# Antibody variants against a Phytophthora parasitica ARS-binding protein 1 domain

The starting design is an antibody Fv modelled against the ARS-binding protein 1 N-terminal domain-containing protein from Phytophthora parasitica. Its heavy chain sits mainly over a short target loop, and its light chain lies across the neighbouring helices.

Target sequence: MPASRLAKTMSEKKEVVTWIEQHGEAPARAATFFQNERGWKISAAQVCYWWKQRDAIKKTPVSNLRLKGAGASRA

Starting design: VH: QVQLVQSGAEVKKPGSSVKVSCKASGGSFSDYPIHWVRQAPGQGLEYLGYIGPGDGRTNYNEKFKGRVTITADKSTSTAYMELSSLRSEDTAVYYCARRRYEGGSGGEDYWGQGTMVTVSS VL: DVVMTQSPLSLPVTLGQPASISCRSSQSLLSFFGITYFYWFQQRPGQSPRRLIYKVSNRASGVPDRFSGSGSGTDFTLKISRVEAEDVGVYYCMQSVQLPYTFGQGTKLEIK

Numbering runs sequentially along each chain. Heavy-chain P33, Y50 and R57 surround the target loop at G24 and E25, while heavy-chain D31, Y32 and Y101 meet target R29. Light-chain CDR-L3 holds target Q22, CDR-L1 covers a helical surface including target W19, H23 and F33, and light-chain K55 pairs with target E37.

All structures here are computational predictions, and each outcome comes from scoring the modelled interface, not from measurement. Each design is compared with the baseline, meaning the best design so far.

## Heavy-chain Y50N

Heavy-chain Y50N is a predicted loss. The CDR-H2 tyrosine rests against target G24 and hydrogen-bonds to the backbone of target E21. Asparagine is probably too short to do both jobs, although the variant cannot be placed reliably enough to check. Y50 stays.

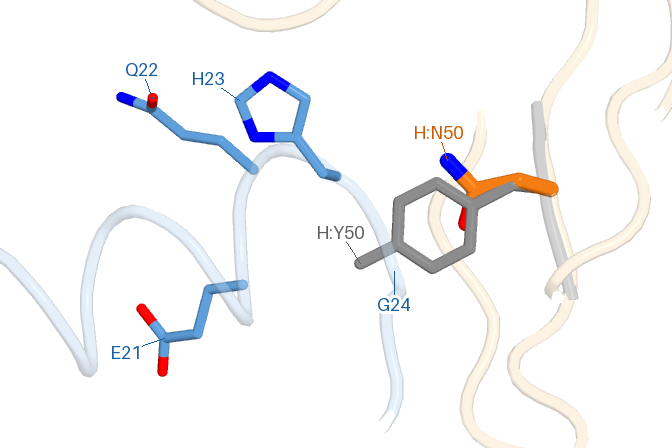
Heavy-chain Y50N is laid onto the earlier pose, with the old side chain gray, the new one orange and target E21, Q22, H23 and G24 blue. Here and below, any dashes link polar atoms that lie close in one sampled model; the text follows the consensus of the predictions, so the two can differ.

## Heavy-chain Y101F

Removing a CDR-H3 hydroxyl with heavy-chain Y101F is predicted to be neutral. Tyrosine lies against target R29 and T32, whereas phenylalanine meets target W19 and H23 and makes a backbone hydrogen bond to E25. The ring seems to have alternative resting places of similar value. The baseline keeps tyrosine.

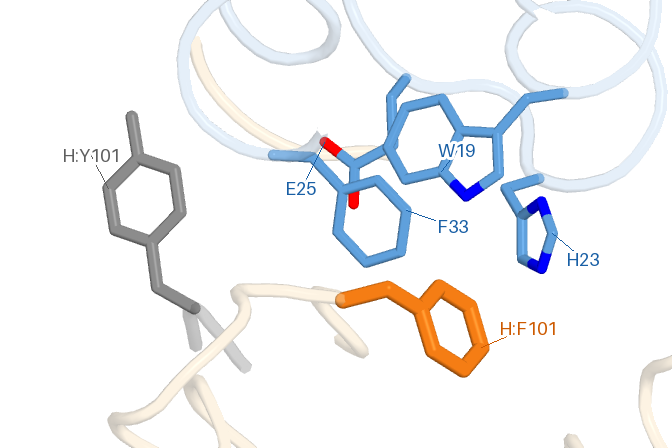
Heavy-chain Y101F appears near target W19, H23, E25 and F33, with the old binder laid onto the new pose.

## Light-chain K55N

Predicted affinity hardly moves with light-chain K55N. The CDR-L2 lysine forms a salt bridge with target E37, which asparagine only grazes. Meanwhile, heavy-chain Y101 trades target R29 and T32 for E25. Either the charge pair is worth little or the rearrangement offsets its loss. The change is not kept.

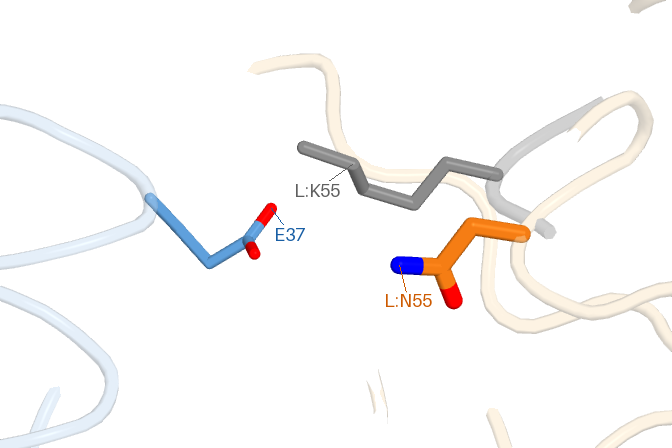
Light-chain K55N is shown beside target E37.

## Heavy-chain D31S and G103E

Together, heavy-chain D31S and G103E are level with the baseline by the score. In CDR-H1, serine gives up the aspartate's salt bridge to target R29. In CDR-H3, glutamate settles against target N36, which glycine only brushes. Heavy-chain P53 also picks up target A26, and heavy-chain Y101 leaves target R29 and T32 for H23. These gains and losses may cancel, and neither change is carried forward.

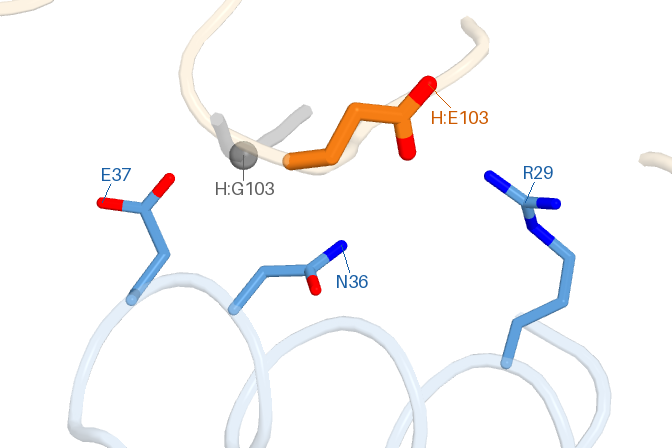
Heavy-chain G103E is shown with target R29, N36 and E37.

## Heavy-chain R57L and light-chain Y101L

Combining heavy-chain R57L with light-chain Y101L is expected to reduce affinity. The arginine contacts target G24 and W51 and hydrogen-bonds to the E25 backbone, while the tyrosine bonds to the backbone of target Q22. Leucine side chains can supply neither bond. That is a plausible cause, but the new pose is uncertain and the two effects cannot be separated. Both changes are dropped.

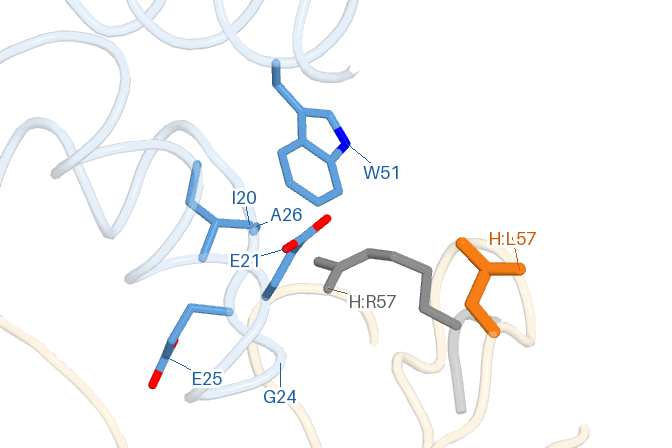
Heavy-chain R57L is overlaid on the earlier pose near target G24, E25 and W51.

## Light-chain Y37M

Light-chain Y37M makes no appreciable predicted difference. The CDR-L1 tyrosine lies against target W19 and H23 and hydrogen-bonds to W19. Methionine keeps H23 and reaches target F33 instead, while heavy-chain Y101 loses touch with target R29. Flexible hydrophobic packing appears to be a fair substitute on this aromatic patch. The baseline retains Y37.

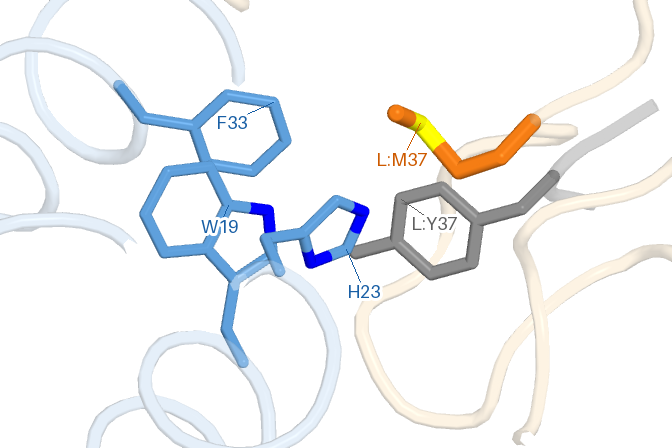
Light-chain Y37M is shown among target W19, H23 and F33.

## Heavy-chain G52K

Predicted affinity is lower with heavy-chain G52K. The CDR-H2 glycine sits just within reach of target G24, and the lysine variant has no dependable pose. A long, charged side chain may be hard to accommodate so close to the target loop. Lysine is not adopted.

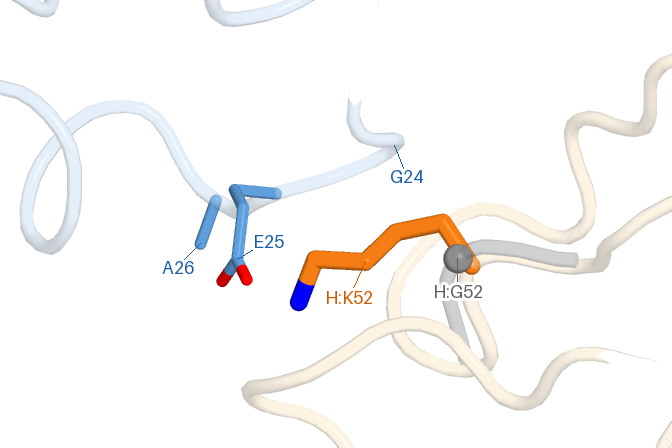
Heavy-chain G52K is placed on the earlier pose beside target G24, E25 and A26.

## Heavy-chain G52N

Heavy-chain G52N is a predicted gain. Where glycine makes only a glancing contact, asparagine hydrogen-bonds to the backbone of target G24. The design improves even though heavy-chain Y101 loses its packing against target R29 and T32. Taken with the lysine result, this suggests room for a compact polar group that can pair with the loop's backbone. N52 joins the baseline.

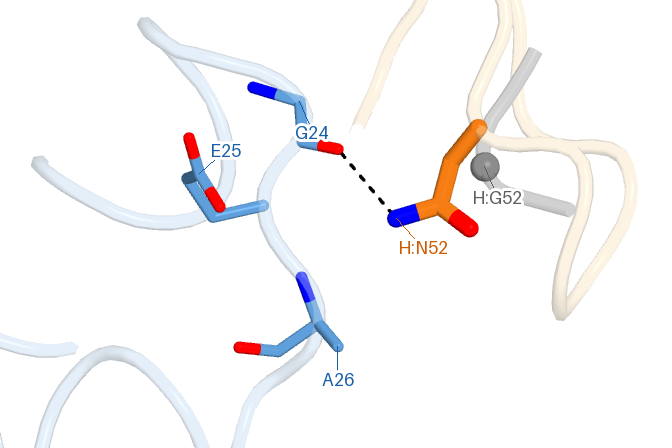
Heavy-chain G52N is shown beside target G24, E25 and A26.

## Heavy-chain R57K and light-chain I35W

Pairing heavy-chain R57K with light-chain I35W gives a large predicted loss. In the baseline, R57 now bonds to the backbones of target I20 and E25 and leans on W51, while light-chain I35 fits against target E37 and R38. Lysine keeps the charge but lacks arginine's flat, branched hydrogen-bonding group, and tryptophan may crowd the helix. Without a trustworthy pose, either or both could be responsible. Neither is kept.

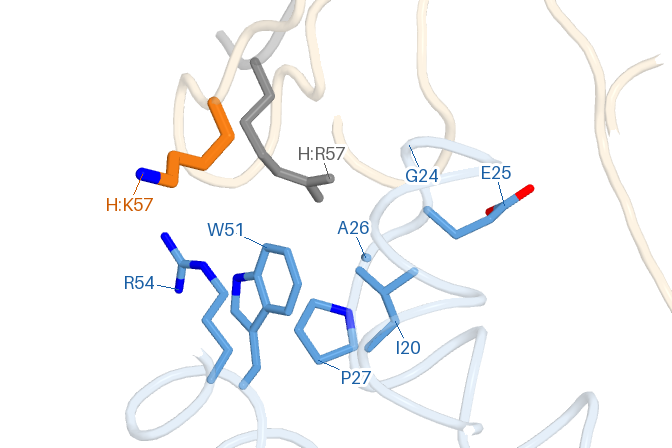
Heavy-chain R57K is shown with nearby target residues including I20, E25 and W51.

## Heavy-chain R57K and light-chain S96G

Heavy-chain R57K with light-chain S96G is predicted to be strongly deleterious. Besides replacing the same arginine, this design removes the CDR-L3 hydroxyl that hydrogen-bonds to target H23. Its own contacts cannot be assigned with confidence. Three unfavorable designs share the replacement of R57, which points toward that residue, though none isolates it. The baseline stands.

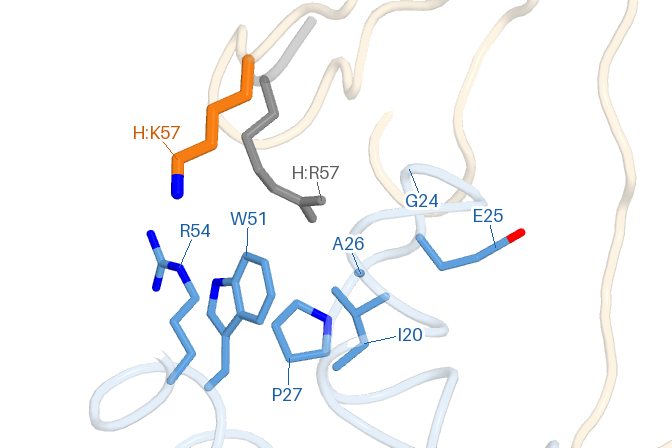
Heavy-chain R57K is laid onto the earlier pose near target I20, G24, E25 and W51.

## Light-chain F32L and V97Q

The design carrying light-chain F32L and V97Q is superior by the score. In CDR-L1, phenylalanine has no consistent partner, whereas leucine rests on target S11. Position 97 in CDR-L3 bonds to target Q22 through its own backbone, and that bond survives the side-chain swap.

Elsewhere, light-chain Y101 gains packing against target Q22, and heavy-chain Y101 loses a contact it makes with target W19 in the baseline. The light chain may be seating more comfortably, but neither change can be credited alone. Both enter the baseline.

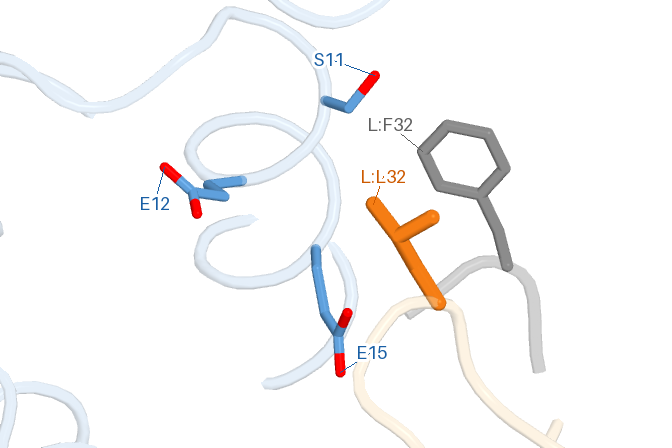
Light-chain F32L appears with target S11, E12 and E15, the old binder being overlaid on the new pose.

## Heavy-chain R99P

Heavy-chain R99P is expected to enhance affinity. This CDR-H3 arginine has no stable contact with the target, and proline only skims target E25. The more notable difference is at heavy-chain Y101, which now lies against E25 and hydrogen-bonds to it, while light-chain Y101 gives up its packing on target Q22.

Proline restricts backbone geometry, so the benefit may be indirect, with the loop presenting its tyrosine more favorably. P99 is carried forward.

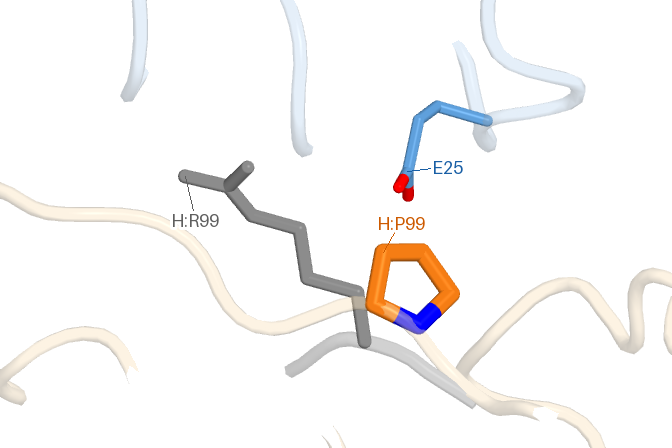
Heavy-chain R99P is shown near target E25, with the old binder laid onto the new pose.

## Light-chain L32Y

Light-chain L32Y leaves predicted affinity about where it is. In the current baseline, leucine only lightly touches target S11 and E15. Tyrosine makes fuller contact with S11 without a benefit, so packing there is unlikely to explain the earlier paired gain on its own. L32 stays.

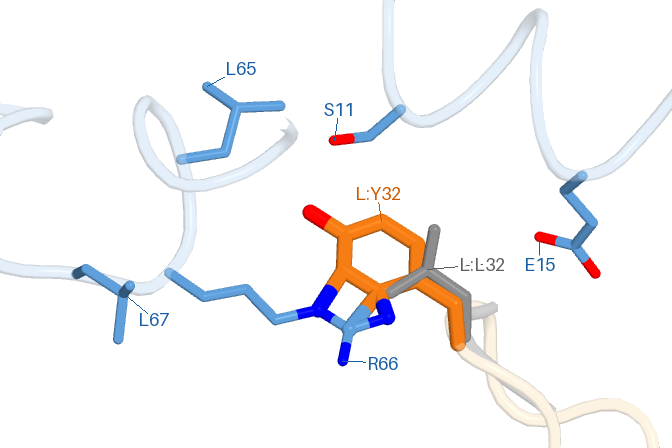
Light-chain L32Y is shown with target S11, E15, L65, R66 and L67.

## Heavy-chain Y32D

The predicted effect of heavy-chain Y32D is neutral. In this baseline the CDR-H1 tyrosine no longer engages the target consistently. Aspartate forms a salt bridge with target R29 but also comes close to the negatively charged E25, so attraction and repulsion may roughly balance. The change is set aside.

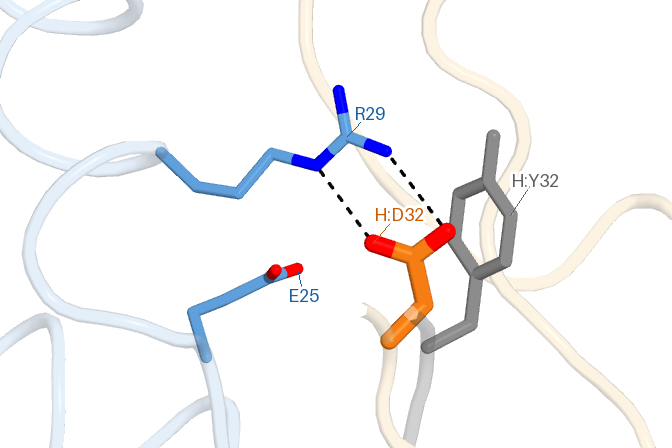
Heavy-chain Y32D is shown with target E25 and R29.

## Light-chain S28G

By the score, light-chain S28G is about equal to the baseline. Neither serine nor glycine makes a lasting target contact from this CDR-L1 position, which fits the lack of effect. Serine is retained.

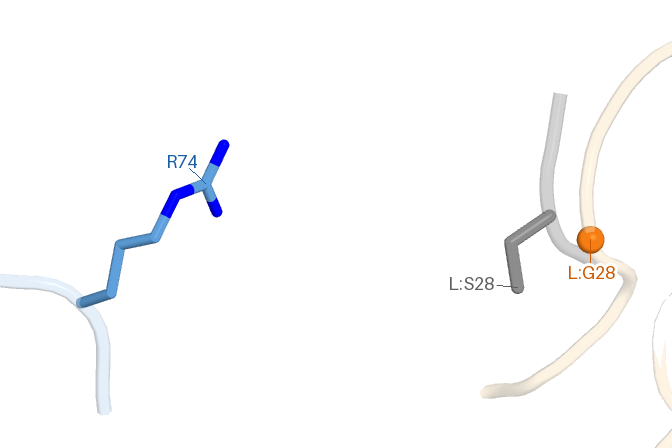
Light-chain S28G is shown with target R74.

## The best design and what the predictions favor

The best design carries heavy-chain G52N and R99P with light-chain F32L and V97Q. It is far superior to the start by the score, and its interface is predicted with moderate confidence.

Final design: VH: QVQLVQSGAEVKKPGSSVKVSCKASGGSFSDYPIHWVRQAPGQGLEYLGYINPGDGRTNYNEKFKGRVTITADKSTSTAYMELSSLRSEDTAVYYCARPRYEGGSGGEDYWGQGTMVTVSS VL: DVVMTQSPLSLPVTLGQPASISCRSSQSLLSLFGITYFYWFQQRPGQSPRRLIYKVSNRASGVPDRFSGSGSGTDFTLKISRVEAEDVGVYYCMQSQQLPYTFGQGTKLEIK

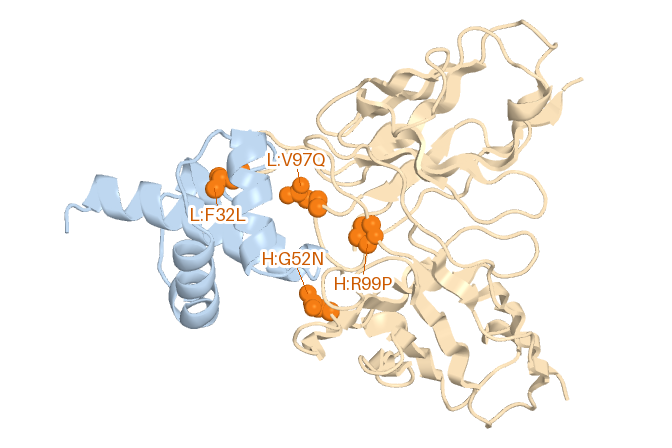
The final complex shows the target in pale blue and the binder in pale orange, with side chains that differ from the start as orange spheres.

The predictions favor a binder that hydrogen-bonds to the target backbone from E21 to E25. That means a tyrosine's reach at heavy-chain 50, a compact amide at heavy-chain 52, and probably arginine at heavy-chain 57, which also rests on target W51. Heavy-chain P33 packs against the same loop. Proline at heavy-chain 99 appears to help heavy-chain Y101 engage target E25.

On the other side, light-chain Q97, L99 and Y101 hold target Q22, and light-chain S96 and S31 bond to target H23 and E15 respectively. Light-chain F33, I35 and Y37 cover the helices with aromatic and hydrophobic side chains, and methionine is tolerated at 37. Light-chain L32 and Q97 are favored as a pair.

The predictions argue against asparagine at heavy-chain 50 and lysine at heavy-chain 52. Paired changes also suggest caution about replacing heavy-chain R57, enlarging light-chain I35, or removing the hydrogen-bonding side chains of light-chain S96 and Y101. Designs that add or remove salt bridges to target R29 or E37 show little predicted change, so the better prospect appears to be a close, polar fit to the target loop's backbone.